Editing a minibinder against a bacterial 7TM-DISM protein

The starting design was a helical minibinder of 93 residues, modelled against a bacterial 7TM-DISM receptor extracellular domain-containing protein. All structures and changes in binding described here were computed, and none was measured in the lab.

Target sequence: MVTFHLFSLTLFLSLPLPIASRVEAAFLQNSPAILRELLPTQGTIPVSFPEPLSFADQLSPDQAFLVFGRIFSVFKTTEFITDPQLSALPGLPGGILKARWSFRNERTGNQYPFRVYFFIVPLRLPHSAGARGPRIAFKIVEIRAERL

Starting design: SEELERRMYIFGAMMYAQLREQGVSEEEAHSLVILVLAYLLSISPEEREEFFEEFDEAASGFDAAEIERLAEALKASGGFQEQYAELQARLSQ

Backbone model:
């Protein structure tokens, strides 16, 4: 039950933005910058896409910014719908965010439907002055897709 | 451990309430809470205690009766209980 009394709880924990809505924003706005924010600040993540993107590599946040910038410059999102109930990852403290991603090749007009899987983990952030309570961020640690 | 489970429900309930107040759907809020609770079970007991000490300090001054009401509401949620069942198995280890 949520009431106006619970409004005071909004300032209780320093929670990150909801991961599903941020992923939706990245793809619907064709924004590699938003996507980069959702990746761990260190290391790389595996990203793989089938045709027509035909891409598989390990990407740092900056590499992901460049790669997705190139993808979004040609392939514009026409629909991006997430399943807000994340599937659990067996044996790992993580979940899978599933989405249907439809996009159009702006040069040919062809459209392509994908099922995309975002592997999400919570990460504890360092203490921050002014933050209330423990700080948790949700980060994407892998992206895979299949063509529908 | 009943004390660990109690702390998890209290934290989960407050996190859930905060997400819901921010407009997150019930389905997403349940999933995110479960994800964080699973994370808490995966870290060392020392790291987990540090987490809850930080949480307890932030939660001090909140009405205990209201917190308990939020925890009971979360426990009663059918969608949450299905996802929580896997975590309960881990708690009994």
């Amino acid at each position: 039950m949520v009431t106006f009394h619970l409004f005071s709880l909004t300032l209780f924990l320093s929670l990150p933005l909801p991961i599903a809505s941020r992923v939706e924003a990245a793809f619907l706005q064709n924004s590699p910058a938003i996507l980069r924010e959702l990746l761990p600040t260190q290391g790389t993540i595996p990203v793989s896409f089938p045709e027509p993107l035909s891409f598989a590599d390990q990407l740092s946040p900056d590499q992901a910014f460049l790669v997705f910038g190139r993808i979004f410059s040609v392939f514009k999102t026409t629909e991006f719908i997430t399943d807000p109930q994340l599937s659990a990852l067996p044996g790992l403290p993580g979940g899978i965010l599933k989405a249907r991603w439809s996009f159009r090749n702006e040069r040919t007009g062809n459209q392509y439907p994908f099922r995309v899987y975002f592997f999400i983990v919570p990460l504890r952030l360092p203490h921050s002055a002014g933050a209330r309570g423990p700080r948790i961020a949700f980060k994407i640690v892998e992206i895979r897709a299949e063509r529908l | 451990s009943e004390e660990l489970e109690r702390r998890m429900y209290i934290f989960g309930a407050m996190m859930y309430a905060q997400l819901r107040e921010q407009g997150v759907s019930e389905e997403e809020a349940h999933s995110l809470v479960i994800l964080v609770l699973a994370y808490l079970l995966s870290i060392s007991p020392e790291e987990r205690e540090e987490f809850f000490e930080e949480f307890d300090e932030a939660a001090s001054g909140f009405d205990a009766a209201e917190i308990e009401r939020l925890a009971e509401a979360l426990k009663a949620s059918g969608g949450f209980q299905e996802q929580y069942a896997e975590l309960q198995a881990r708690l009994s280890q």

The binder's first helix lay along the target's greasy N-terminal stretch, where binder Q18 hydrogen-bonded to the backbone of target T10 and L13. On helix 2, binder L32, L35, V36 and Y39 covered a hydrophobic patch of strand residues, target P122, I136 and F138, while binder E28 and S31 hydrogen-bonded to the backbone of target A20 and L86, respectively. Helix 3 set binder F51 and F55 against target P134, and binder E54 formed a salt bridge with target R124.

Round 1 made the binder edits M14→V/E21→L/E28→Q, which were predicted to destabilize the complex. On helix 1, V14 kept target L9 and added F12, while L21 traded target F7 for L6 and L9. Binder Q28 lost the hydrogen bond to target A20 and only grazed P84. Losing that anchor may have outweighed the new hydrophobic contacts.

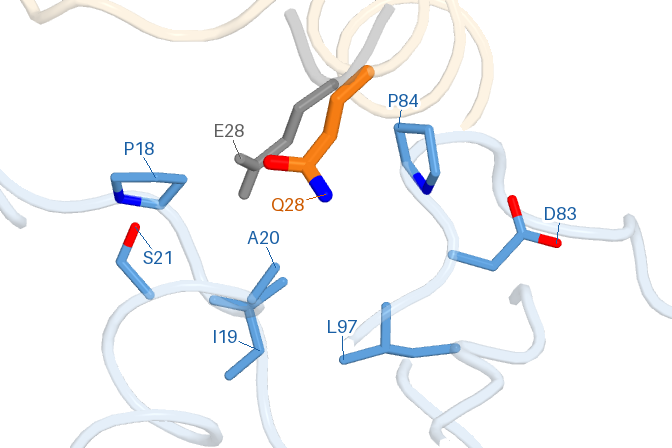
The E28→Q edit, with the old side chain in gray, the new one in orange, and target residues including P18, A20 and P84 in blue. The close-ups each come from a single predicted structure, whose polar contacts are dashed; some don't hold up in repeat predictions, and the text doesn't count them.

Round 2 tried E21→D/F55→K/A59→S, and the prediction was a strongly destabilized complex. The variant could not be placed with confidence, so its contacts were unknown. Binder F55 had rested on target F12 and P134, and a charged lysine was probably a poor substitute between those nonpolar rings.

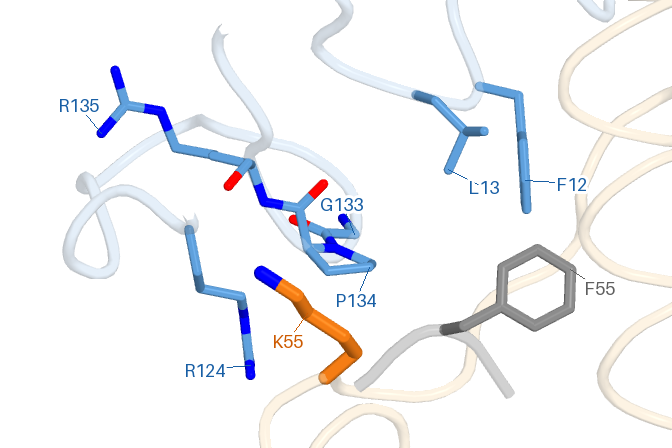
F55→K laid onto the earlier design's pose, near target F12, L13 and P134.

In round 3, L19→R/S31→M/F51→L was predicted to destabilize the complex greatly, and no reliable arrangement emerged. Methionine could not replace the hydroxyl of binder S31 beside the backbone of target L86, and leucine offered less surface than binder F51 had spread over target R124, P134 and I136. Either edit, or the new charge at binder position 19, could have been responsible.

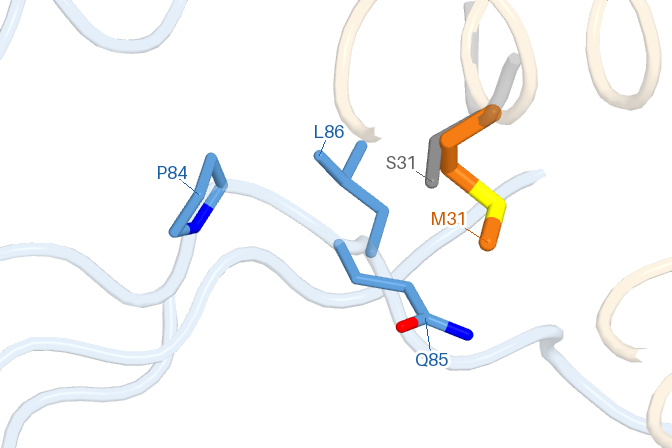
S31→M laid onto the earlier design's pose, beside target P84, Q85 and L86.

Round 4 introduced E27→A/L35→I/D56→E, which was predicted to stabilize the complex. Binder A27 touched target Q85 as well as P84. Binder I35 kept target G94 and P122 and exchanged F138 for L86 and G95, while binder position 56 made no lasting contact. Isoleucine branches close to the backbone and may have fitted the glycine-lined surface better, though its effect was not isolated. All three edits were carried forward as the best design so far.

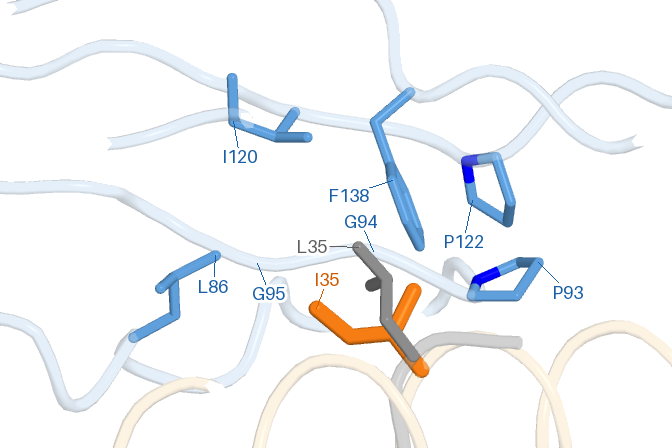
L35→I among target L86, G94, G95, P122 and F138.

With Q22→R/E47→Q/E50→S, round 5 was predicted to destabilize the complex sharply. The binder shifted, and its R22 lay against target L9, whereas Q22 had brushed target P16. Binder E47 and E50 on helix 3 had hardly touched target R124, but charges act at a distance, so removing two acids may have cost some attraction to that arginine.

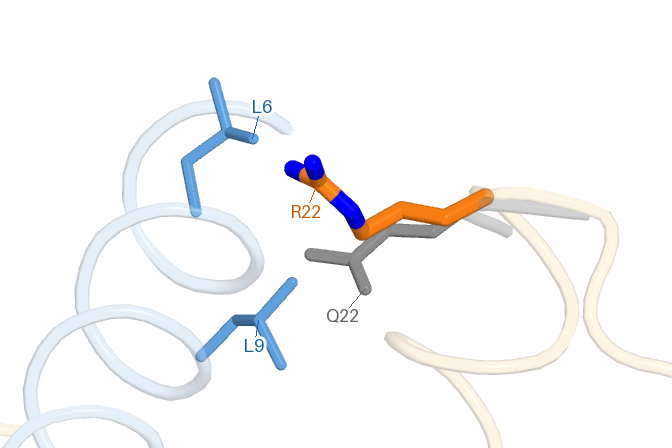
Q22→R near target L6 and L9, with the old binder laid onto the new pose.

Round 6 tested H30→Q/Y39→M/S77→D and gave a complex predicted to be less stable. Binder M39 rested on target P122 just as the tyrosine had, and the other two positions had no steady contact before or after. The contacts did not explain the result.

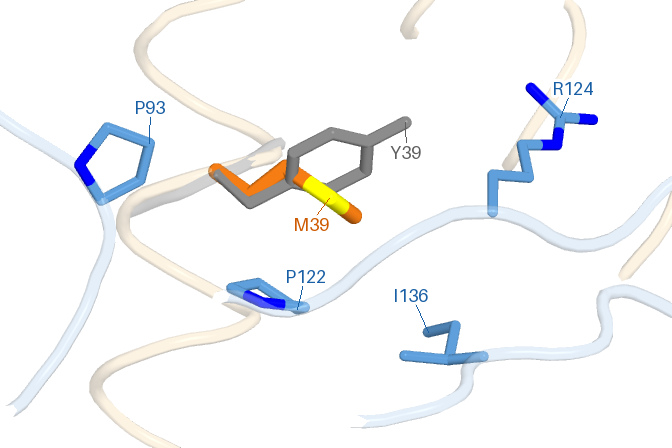
Y39→M with target P93, P122, R124 and I136.

For round 7, the edits were Q18→L/E47→I/F51→L, and a large destabilization was predicted. Binder Q18 had been hydrogen-bonded to the backbone of target L13, which a leucine side chain cannot do, and in the shifted pose L18 met only target L9. Binder L51 kept target P134 but lost R124 and I136. Two separate parts of the interface thus appeared to suffer at once.

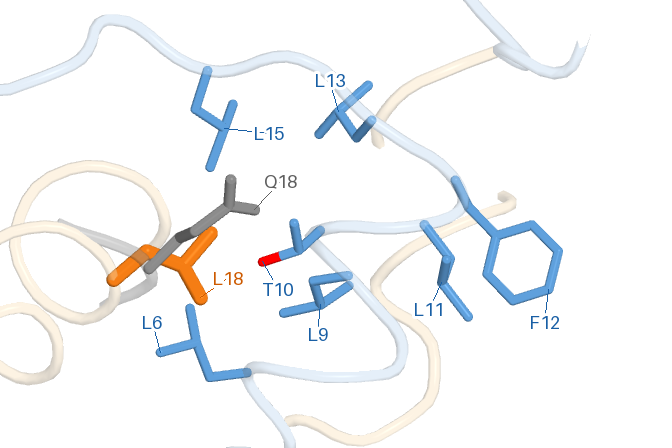
Q18→L beside target L9, T10, F12 and L13.

Round 8 combined Q18→F/L32→P/E54→V and was predicted to destabilize the complex severely, leaving no trustworthy pose. The edits removed the amide that bonded to target L13, a leucine resting on target F138 and the acid paired with target R124. Proline also lacks a backbone NH and may have disrupted helix 2.

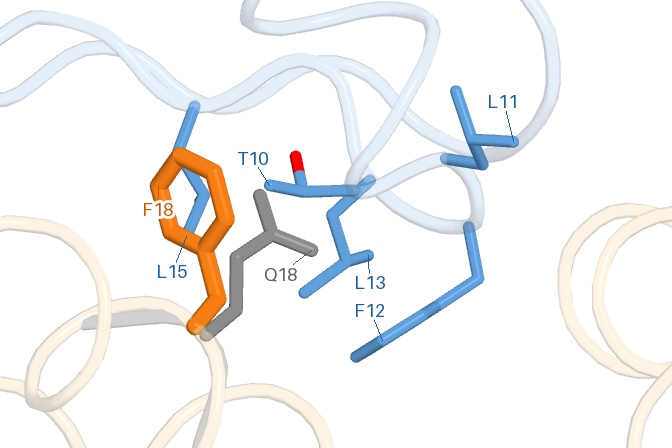
Q18→F laid onto the earlier design's pose, near target T10, F12, L13 and L15.

In round 9, Y39→M/Y84→W/L87→V was predicted to stabilize the complex. Binder M39 stayed on target P122, and binder W84 made no steady contact. Helix 5, however, now met a target loop, with binder V87 and R90 on target A88 and binder Q83 on target Q85. Since Y39→M had also been part of the unfavorable round 6, the helix 5 edits were the likelier source of the gain. This variant became the best design so far.

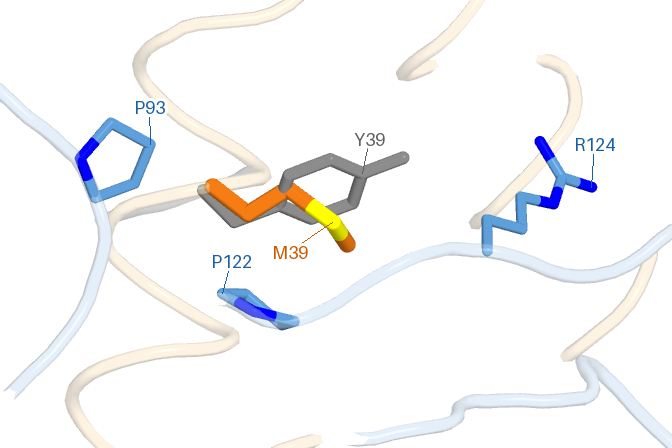
Y39→M with target P93, P122 and R124.

Round 10 brought E28→V/I35→Q/F62→Y, with a much less stable complex predicted. The binder adopted a different pose. Its V28 lacked the hydrogen bond to target A20, and its loop residue Y62 sat on target L6 and F7 instead of S8, L9 and F12. Binder Q35 gained a hydrogen bond to the backbone of target G94 but left F138, suggesting that a new polar contact need not repay lost hydrophobic packing.

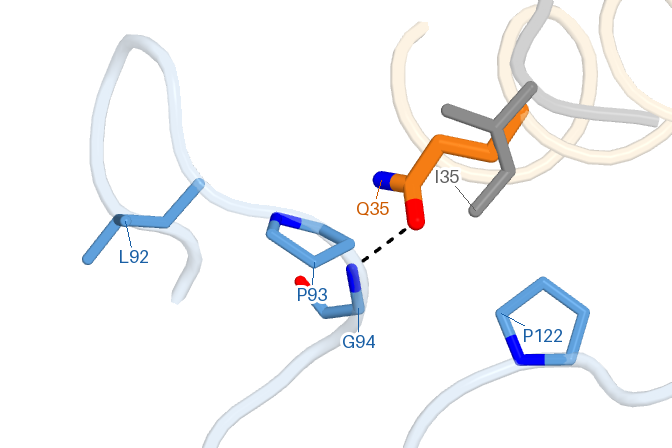
I35→Q near target P93, G94 and P122, with the old binder laid onto the new pose.

The edits of round 11, F11→L/E28→R/A38→S, were predicted to destabilize the complex strongly, and the binder's placement became uncertain. Binder F11 had touched target L13, and binder A38 had touched target P93. Both contacts were put at risk, and a long, positive arginine probably could not reproduce the bond from binder E28 to the backbone of target A20.

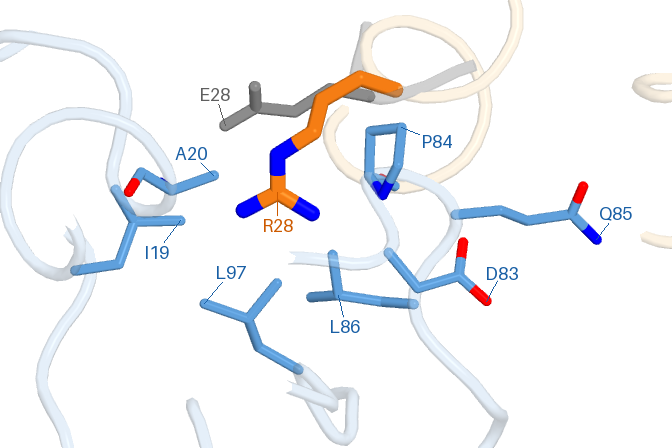
E28→R laid onto the earlier design's pose, near target A20, D83 and P84.

Round 12 tried Q18→F/S31→Q/I35→L, for which the predicted destabilization was large. Binder L35 touched the same target residues as I35 had, and binder Q31 kept the hydrogen bond to target L86. Binder F18 lost the bond to target L13 and lay on target L6 and T10 as the pose shifted, making position 18 the leading suspect.

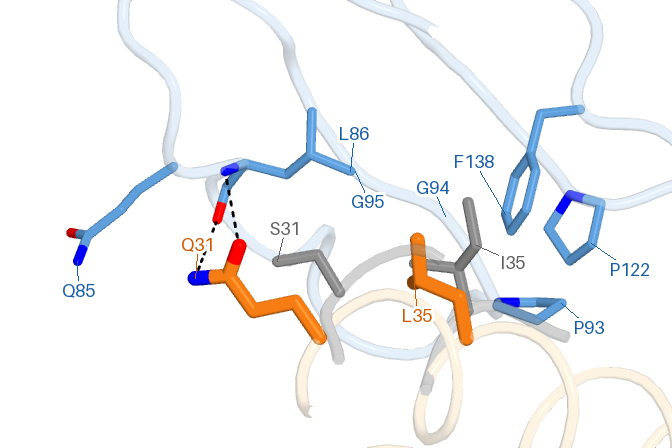
I35→L and S31→Q with target Q85, L86, G94, P122 and F138.

In round 13, M14→L/E21→L/E50→I was predicted to make the complex far less stable. Binder position 14 moved from target F12 to L9, and binder position 21 let go of target T10. One helical turn from the new I50, binder E54 lost its hydrogen bond to target H127 and its packing against G133 and P134. Part of the cost may therefore have arisen at an unedited residue.

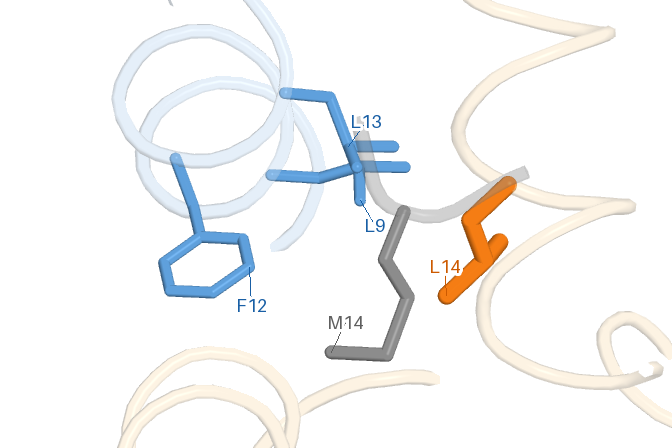
M14→L beside target L9, F12 and L13.

Round 14 made the edits Y16→H/V24→A/I34→A, and the prediction was a stabilized complex. Binder A24, in a loop, stayed on target P18, and binder positions 16 and 34 had no lasting target contact. Along helix 1, binder F11 and Q18 gained target L15 and binder Q22 gained target P18, while contacts with target F12 and L13 were lost. The smaller side chains may have let that helix settle differently. These edits were kept in the best design so far.

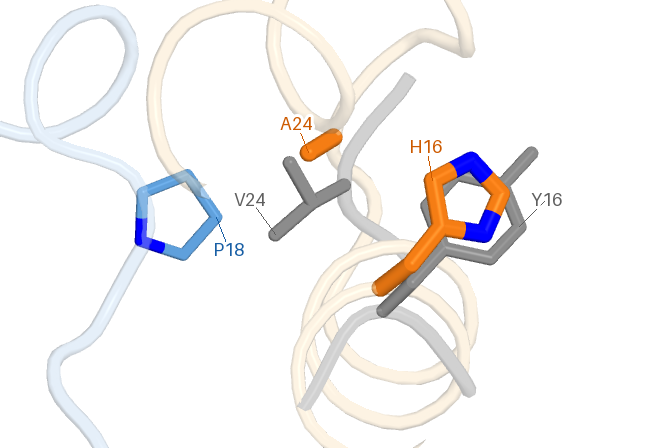
V24→A and Y16→H, with target P18.

With Q18→D/V36→G/Q83→T, round 15 was predicted to destabilize the complex greatly. Binder D18 hydrogen-bonded to target T10, but binder G36 had no side chain to cover target I136 and F138, and binder T83 lost target Q85. Other helix 5 contacts also fell away. New hydrogen bonds apparently did not make up for the missing packing, and glycine may also have loosened helix 2.

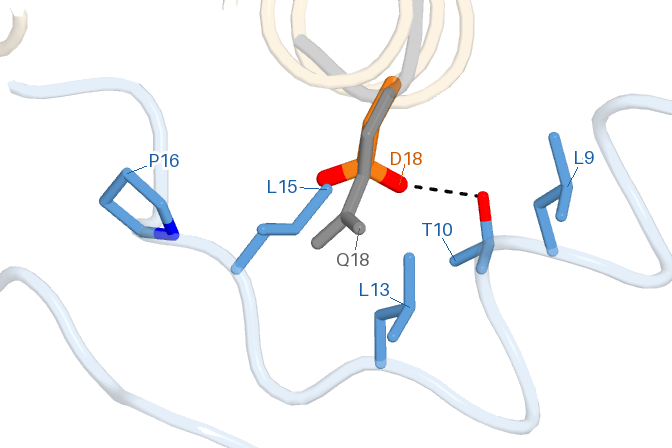
Q18→D near target L9, T10 and L15.

Round 16 tested E21→K/E86→I/V87→F, which was predicted to leave the stability of the complex about unchanged. Binder position 21 only skimmed the target with either side chain. Binder F87 reached target S87 as well as A88, while binder I86 drew back from target A88, so small gains and losses may have cancelled. The edits were not kept.

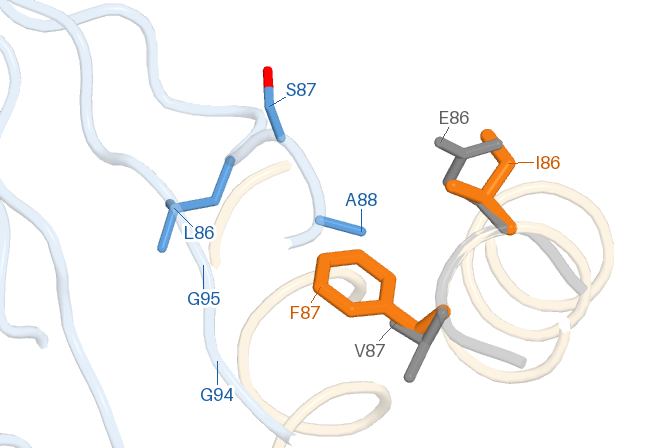
V87→F and E86→I near target L86, S87 and A88.

The best design overall came from round 14 and also carried the edits of rounds 4 and 9. It was predicted to form a far more stable complex than the starting design, with a confidently modelled interface.

Final design: SEELERRMYIFGAMMHAQLREQGASEAEAHSLVAIVLAMLLSISPEEREEFFEEFEEAASGFDAAEIERLAEALKASGGFQEQWAEVQARLSQ

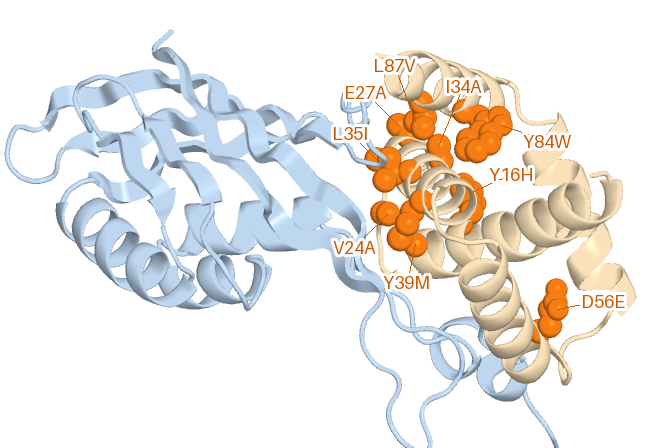
The whole final complex, with the target in pale blue, the binder in pale orange and the side chains that differ from the start as orange spheres.

Taken together, the predictions favored a hydrophobic center, with binder M15, L32, I35, V36 and M39 covering target L15, P122, I136 and F138. Beside it, they favored aromatic rings, with binder F51 and F55 around target P134 and binder F62 on target L9 and F12. The preferred polar anchors were an acid at binder position 28 for the backbone of target A20, a hydrogen-bonding side chain at binder position 31 for the backbone of target L86, and an acid at binder position 54 for target R124 and H127. Glutamine was favored at binder position 18, although its backbone hydrogen bonds were absent from the final model. Gains also accompanied smaller side chains at binder positions 16, 24, 27 and 34, and contact between helix 5 and the loop around target A88.

Because edits always came in groups, these preferences remained inferences. The predictions disfavored variants that replaced binder Q18 or E28, put proline or glycine on the contact face of helix 2, made binder position 35 or 55 polar, shrank binder F51, or removed the helix 3 acids near target R124.